Researcher: What surface does this nanobody cover on its target, a four helix bundle protein from Flavobacteriales?

Modeller: It lies across neighbouring helices and adjoining loops, a patch of mixed charged and hydrophobic residues. All structures and changes in binding here are computed, not measured.

Researcher: The target sequence is MGLVYDLNLWKEAHQLVLEVYKTVDKFPKSEIFALSSQMKRCAVSVTANIVEGYKKQTKAHQIHFYNISDTSLEELKYYFILSKDLNYITEEEYKILISKSEEVGKMITGYIKHIKSK

The starting nanobody, numbered sequentially along its chain, is EVQLVESGGGLVQPGGSLRLSCVGSGRGFSKYALGWYRQAPGQEPEFLARIYPKGATLYADSVKGRFTISRDLAKSTVYLQMDYLKPEDTAVYYCNAGLPGTDDQAWGQGTQVTVSS

The predicted pose of the binder on its target:
């Protein structure tokens, strides 16, 4: 049995977190306790709920946490849109962030389908 | 550059509602991102809500669904509608204005909200 940190899902979600932290470092200081903080917390929630889901003993509990992770990911995508509209990130940065988020989302959906098939 | 004055605070029972107002003076109120923060005694300041020049809104998780930010640009006023108030919402509430893309911010003097238990 492998650790959660060996999962491709975890690795990709963790990389997304690191990219969000790097991205928000450039935001105006007026956002430190507003958008910057919300984006970081939201990104961490994606990965933290993957870890929680991995540890759970029942299918229902695992799916619950993976759904919270997926919901956090959709909220994070909204923040990428807002950041682009505020000109805090470029169109190229936005496309990269969205692409990474969509890959993580596909993996979460795949894990939920796998759990349901057992 | 912009000056902000909050009003509408007071004493309210748990489960009640309150609407805070913040009137701005100075040019270009419509260009500001406008927000609300609070601070309870012995606690760190907490972001609550922000509304950006084009109308997009941002909420802290702790108040999402209970608090609503809005504005009236003709009156140079930003509002915080607070519903289903709880004792833990007791704090001094501050409005804030900042120009997006800059570090410049203005703050009001604050208005006290007390939710009695």
């Amino acid at each position: 049995m492998g650790l959660v940190y060996d999962l491709n899902l975890w690795k990709e979600a963790h990389q997304l977190v690191l990219e969000v932290y790097k991205t928000v470092d450039k935001f105006p200081k007026s956002e430190i306790f507003a958008l910057s903080s919300q984006m970081k917390r939201c990104a961490v929630s994606v990965t933290a709920n993957i870890v929680e889901g991995y540890k759970k003993q029942t299918k229902a509990h695992q799916i619950h946490f993976y759904n919270i992770s997926d919901t956090s990911l959709e909220e994070l995508k909204y923040y990428f849109i807002l950041s682009k509209d505020l000109n805090y990130i470029t169109e190229e940065e936005y496309k990269i962030l969205i692409s990474k988020s969509e890959e993580v989302g596909k993996m979460i959906t795949g894990y939920i389908k796998h759990i349901k098939s057992k | 550059e912009v000056q902000l004055v909050e009003s509408g605070g007071g004493l309210v029972q748990p489960g009640g509602s309150l609407r805070l107002s913040c009137v701005g003076s100075g040019r270009g109120f419509s260009k500001y991102a406008l927000g609300w923060y609070r601070q309870a005694p012995g606690q760190e300041p907490e972001f609550l809500a922000r509304i950006y020049p084009k109308g997009a809104t941002l909420y802290a998780d702790s108040v999402k669904g209970r608090f609503t930010i809005s504005r009236d640009l003709a009156k140079s006023t930003v509002y915080l509608q607070m519903d289903y108030l709880k004792p833990e919402d007791t704090a001094v509430y501050y409005c804030n204005a900042g120009l997006p893309g800059t570090d410049d911010q203005a703050w009001g003097q604050g208005t006290q909200v007390t939710v009695s238990s």

Each mutant is compared with the reference, the best design so far. Does the T102E mutant lose affinity?

Modeller: No, it gains predicted affinity and becomes the reference. In CDR3, Thr102 only grazes target Pro28 and Ser30, whereas Glu102 hydrogen-bonds through its backbone to Ser30. Binder Gly101 also gains a backbone bond to target Tyr88, suggesting a better-seated loop.

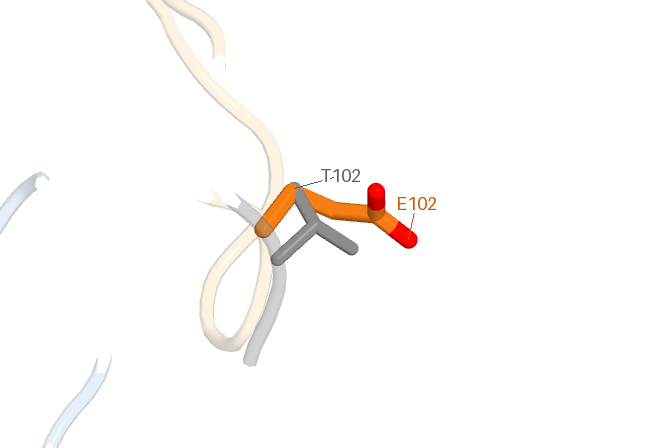
T102E, with the old side chain gray and the new one orange; target residues, blue in the close-ups, are too distant to appear here. Dashes in these pictures mark polar contacts in a single prediction; the text goes by what most predictions agree on, which may be fewer bonds.

Researcher: How would you rate L58Y?

Modeller: Very harmful to predicted binding. Leu58 in CDR2 packs against target Ala34, Leu35, Gln38 and Tyr79. With tyrosine, no reliable pose emerges, perhaps because the ring is too bulky for that space.

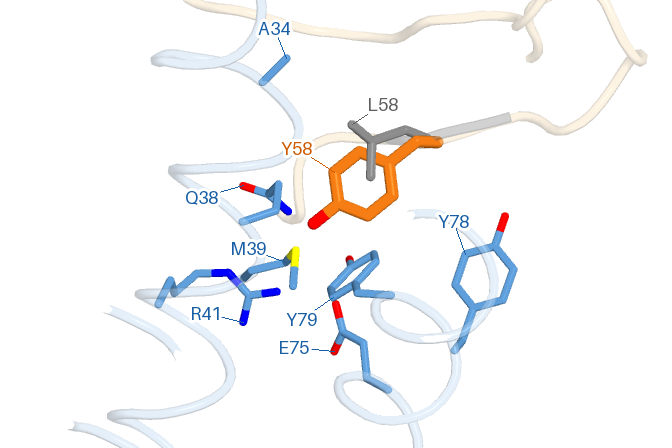
L58Y laid onto the earlier pose, near target Ala34, Gln38 and Tyr79.

Researcher: True or false: with T57W, the nanobody binds less well.

Modeller: False; it is predicted to bind about as well, and Thr57 stays. This CDR2 residue brushes target Tyr78. Trp57 makes a backbone hydrogen bond there, but its large ring brings no evident benefit.

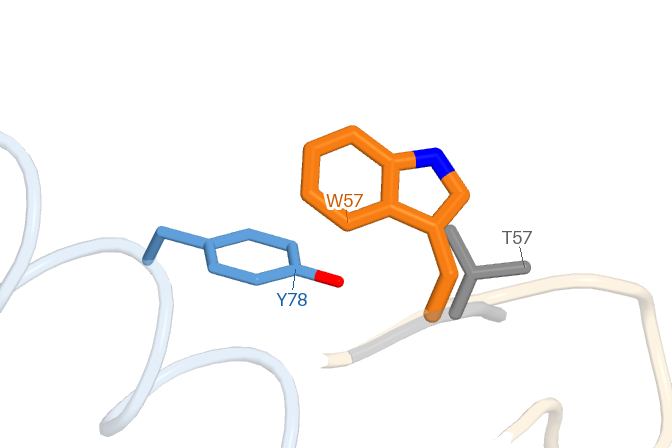
T57W beside target Tyr78.

Researcher: Does L58W cost affinity?

Modeller: Yes, the predicted loss is large. Leucine's packing around target Ala34 and Leu35 gives way to an uncertain pose. As with tyrosine, crowding is a plausible cause.

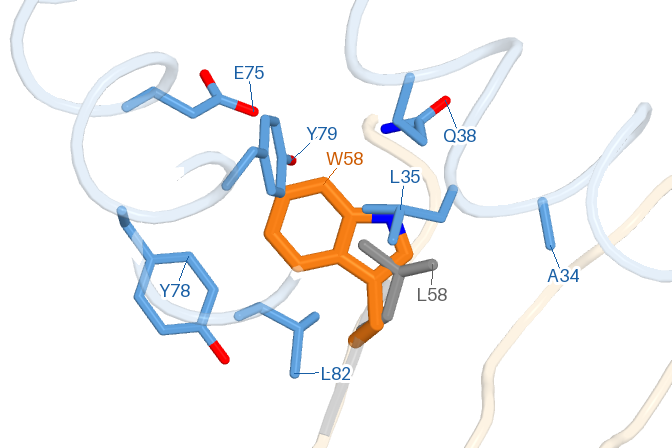
L58W laid onto the earlier pose, near target Ala34, Leu35 and Tyr79.

Researcher: What is your verdict on L58I?

Modeller: Beneficial, by prediction, and it joins T102E in the reference. Ile58 keeps leucine's packing on target Ala34, Leu35 and Tyr79 but drops Gln38. Isoleucine is the same size and branches nearer the backbone, which may fit this hydrophobic patch better.

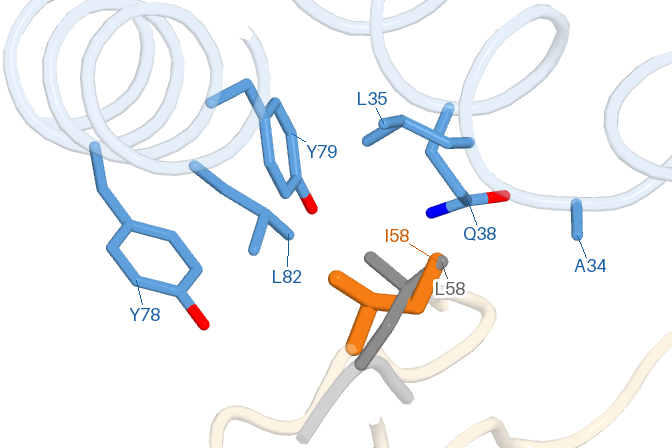
L58I among target Ala34, Leu35, Gln38 and Tyr79.

Researcher: Is it true that G101D weakens binding?

Modeller: True, it is predicted to bind less well. Gly101's backbone bond to target Tyr88 disappears, and Asp101 hardly reaches Pro28 and Tyr88. Binder Pro100 picks up a backbone bond to Tyr88 instead, apparently without making up the loss.

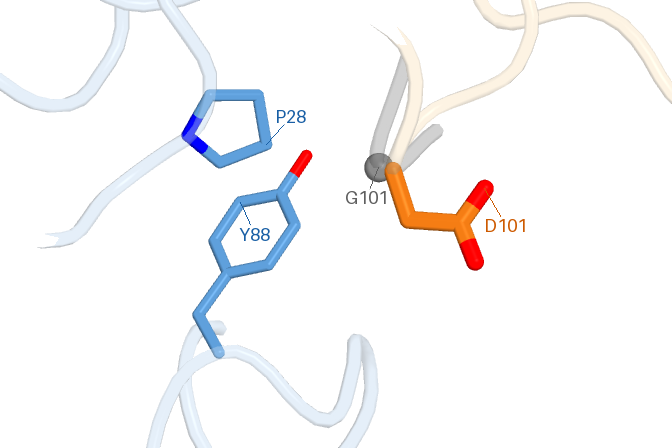
G101D near target Pro28 and Tyr88.

Researcher: Does the I58S mutant lose affinity?

Modeller: Yes, predicted affinity falls sharply, and no dependable pose remains. Serine is probably too small and polar to replace isoleucine against target Ala34, Leu35 and Tyr79. The position seems to need a medium-sized aliphatic side chain.

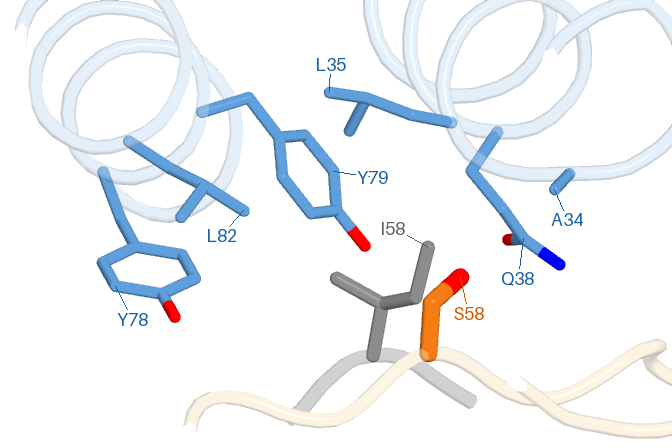
I58S facing target Ala34, Leu35 and Tyr79.

Researcher: How does D103M rate?

Modeller: Very harmful, the predictions say. Asp103 in CDR3 packs on target Lys29 and hydrogen-bonds to its backbone; methionine keeps only the packing. The bonds from binder Arg50 to target Ser30 and binder Gly101 to target Tyr88 also go, so aspartate may steady more than its own contact.

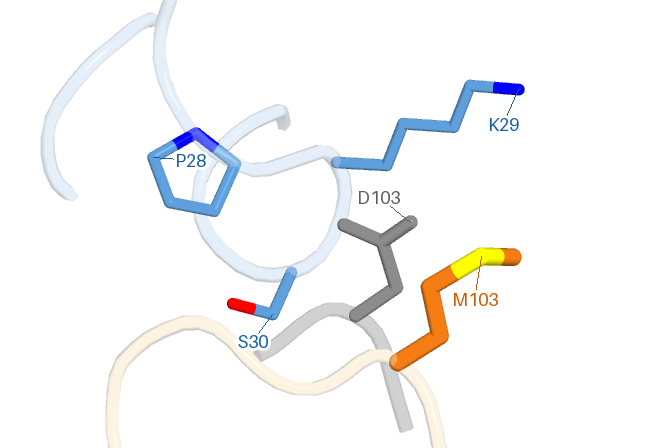
D103M beside target Pro28, Lys29 and Ser30.

Researcher: True or false: D103L binds less well than the reference.

Modeller: True, far less well in the model, with no trustworthy pose. Leucine is close to aspartate in size, but its side chain cannot hydrogen-bond to the backbone of target Lys29.

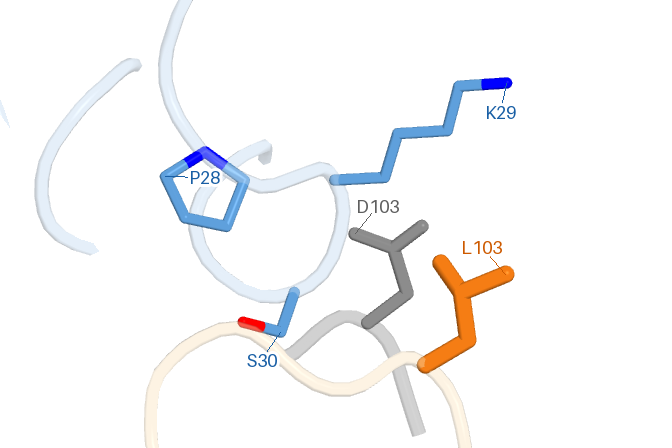
D103L near target Pro28, Lys29 and Ser30.

Researcher: Is affinity lost with R50A?

Modeller: Yes, predicted affinity drops. Arg50 in CDR2 forms a salt bridge with target Glu31 and a hydrogen bond to the Ser30 backbone. Alanine can do neither, and the nanobody adopts a different pose, with Ala50 against target His64. A polar contact here may help fix the orientation.

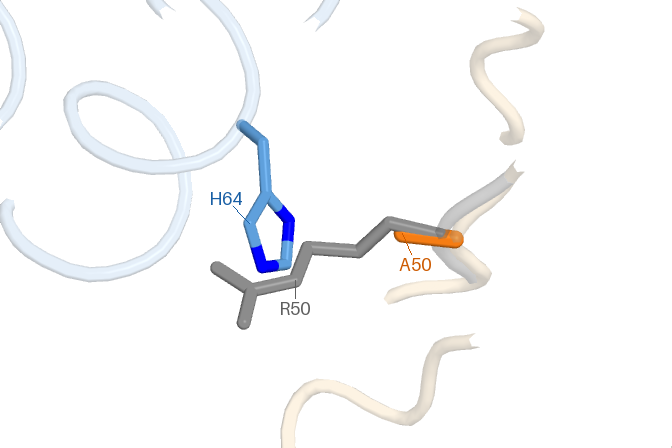
R50A near target His64, with the old binder laid onto the new pose.

Researcher: How would you judge T57G?

Modeller: Neutral for predicted binding, so it is not kept. In the current reference, Thr57 already has a backbone bond to target Tyr78, and Gly57 retains it. With tryptophan also tolerated, the side chain seems to matter little.

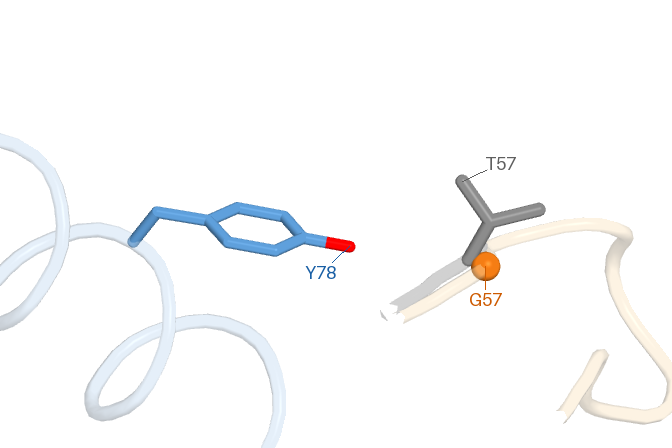
T57G beside target Tyr78.

Researcher: Would it be true to say D103I weakens binding?

Modeller: Yes, the predicted weakening is large. Isoleucine loses aspartate's hydrogen bond and scarcely meets target Lys29, while binder Gly101 loses its bond to target Tyr88. Hydrophobic bulk again appears a poor replacement for the carboxylate.

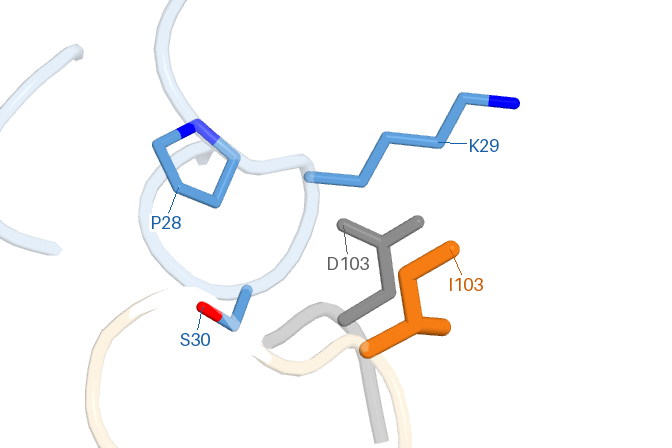
D103I near target Pro28, Lys29 and Ser30.

Researcher: Does G101M reduce affinity?

Modeller: Yes, the computed affinity is lower. Met101 packs against target Asn87 and Tyr88 but gives up glycine's backbone bond to Tyr88. The added packing seems a poor trade.

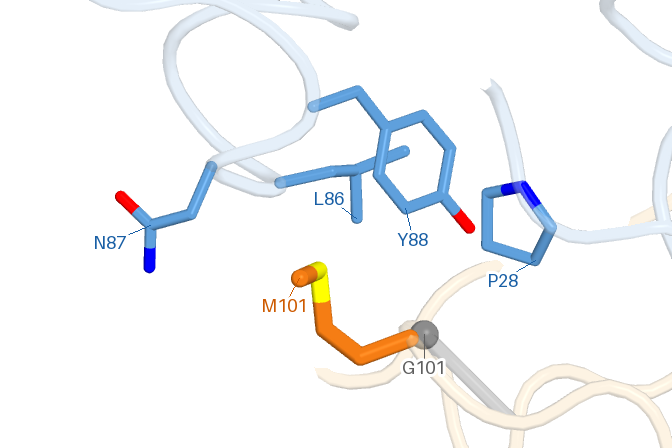
G101M near target Pro28, Leu86, Asn87 and Tyr88.

Researcher: How do you rate P100T?

Modeller: Most likely neutral for predicted binding, and proline stays. Pro100 in CDR3 skims target Leu86 and Tyr88, whereas threonine packs against both. Closer contact yields no clear gain.

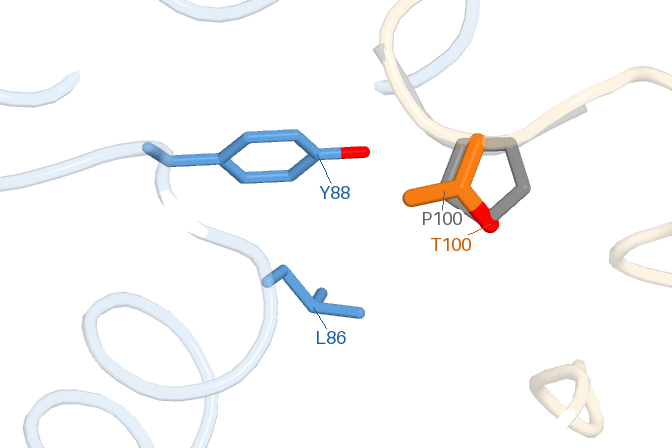
P100T beside target Leu86 and Tyr88.

Researcher: True or false: with D103H, binding suffers.

Modeller: True, it is predicted to be much weaker. Histidine packs on target Lys29 but, although polar, does not reproduce the bond to its backbone. Aspartate's compact, negatively charged hydrogen-bond acceptor seems hard to replace.

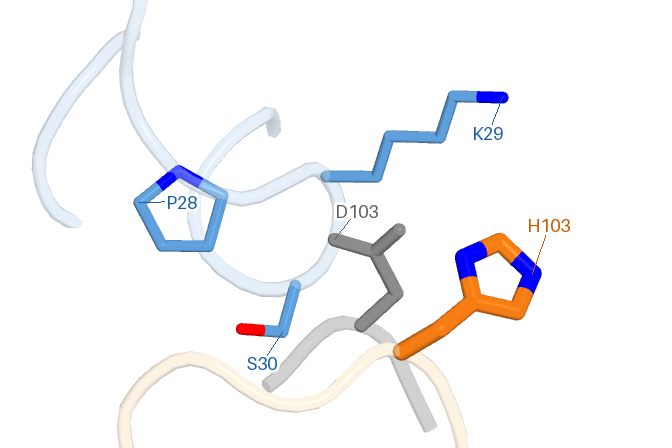
D103H beside target Pro28, Lys29 and Ser30.

Researcher: Does the R50Q mutant lose affinity?

Modeller: No, predicted affinity rises, and this becomes the reference. Gln50 trades arginine's salt bridge with target Glu31 for a hydrogen bond. Arginine's bond to the target Ser30 backbone goes, but binder Gln105 now makes one. Taken with alanine, this suggests Glu31 needs a polar partner here, though not a charged one.

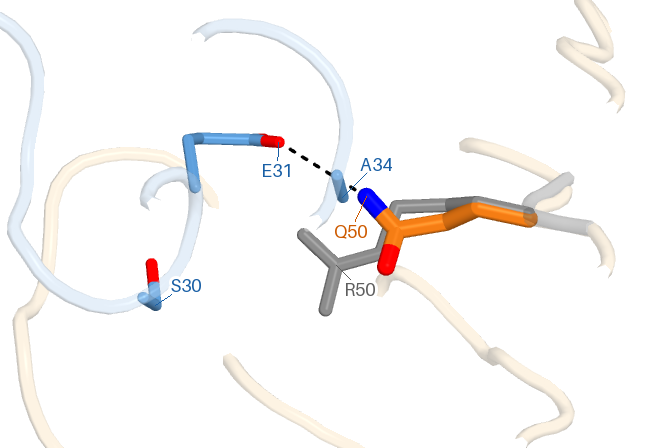
R50Q near target Ser30, Glu31 and Ala34.

Researcher: What is your assessment of Y52Q?

Modeller: Very harmful to modelled binding. Tyr52 in CDR2 hydrogen-bonds to target Glu31 and packs on Glu31, Leu82 and Leu86. Glutamine leaves the pose unresolved; it can hydrogen-bond, but probably lacks the ring's reach and hydrophobic surface.

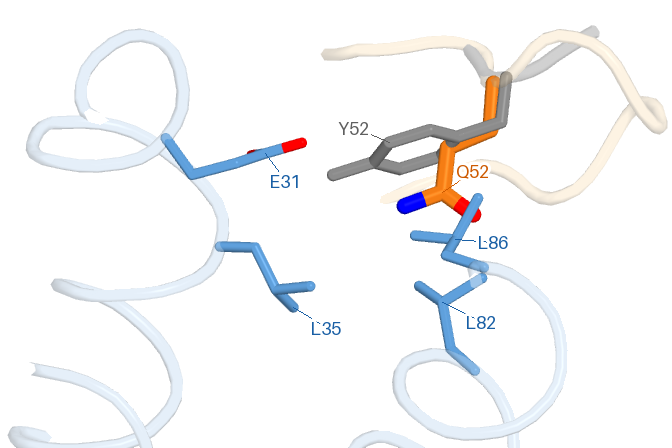
Y52Q laid onto the earlier pose, near target Glu31, Leu35, Leu82 and Leu86.

Researcher: Is it true that G101V binds less well?

Modeller: True, as predicted. Valine loses the bond to target Tyr88 and makes no lasting contact, while binder Glu102 and Gln105 lose their bonds to target Ser30. Every substitution at Gly101 is worse, so the loop may need glycine's backbone freedom.

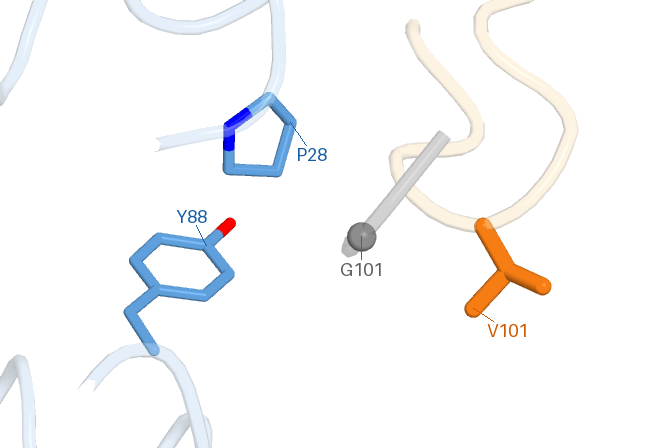
G101V near target Pro28 and Tyr88.

Researcher: Does Y52F cost affinity?

Modeller: Yes, the predicted loss is large. Phenylalanine still packs on target Glu31, Leu82 and Leu86, but has no hydroxyl to bond with Glu31. Binder Ile58 also loses its packing on target Tyr79, and binder Gly101 and Gln105 lose their hydrogen bonds. Together with glutamine, this suggests both ring and hydroxyl are needed.

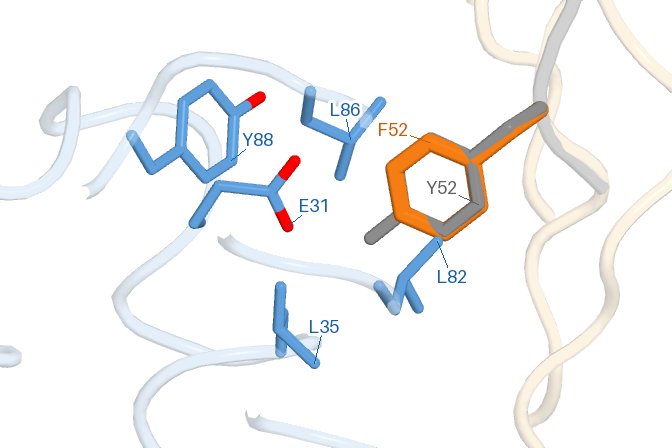
Y52F among target Glu31, Leu82, Leu86 and Tyr88.

Researcher: Which design is best overall?

Modeller: The one combining T102E, L58I and R50Q. It is predicted to bind far better than the start, with a confidently modelled interface.

Its sequence is EVQLVESGGGLVQPGGSLRLSCVGSGRGFSKYALGWYRQAPGQEPEFLAQIYPKGATIYADSVKGRFTISRDLAKSTVYLQMDYLKPEDTAVYYCNAGLPGEDDQAWGQGTQVTVSS

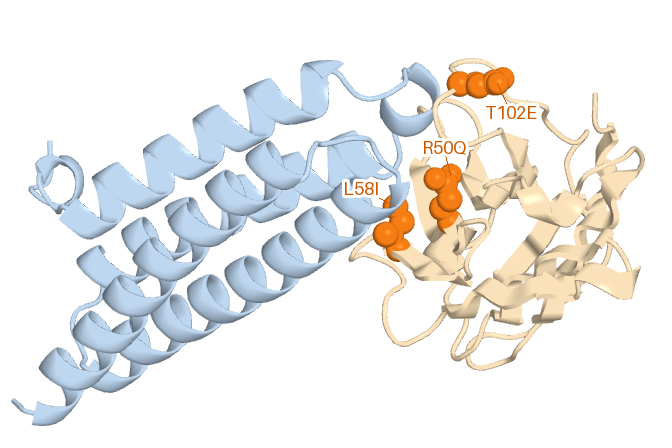
The final complex, target pale blue and binder pale orange, with side chains that differ from the start as orange spheres.

Researcher: What does this target want from a binder?

Modeller: In CDR2, the predictions favor a medium-sized aliphatic residue at 58, best of all isoleucine, against target Ala34, Leu35 and Tyr79. They favor tyrosine at 52, covering target Leu82 and Leu86 while bonding to Glu31, and glutamine at 50 as another partner for Glu31.

In CDR3, they favor Gly101, Glu102 and Asp103, which bond to target Tyr88, Ser30 and Lys29 respectively. Binder positions 57 and 100 tolerate the substitutions tried. Framework contacts, including binder Phe47 on target Phe33 and the salt bridges from binder Asp61 and Lys64 to target Arg41 and Glu75, persist but are untested.

The predictions argue against aromatics or serine at 58, alanine at 50, losing either ring or hydroxyl at 52, adding a side chain at 101, and hydrophobic residues or histidine at 103.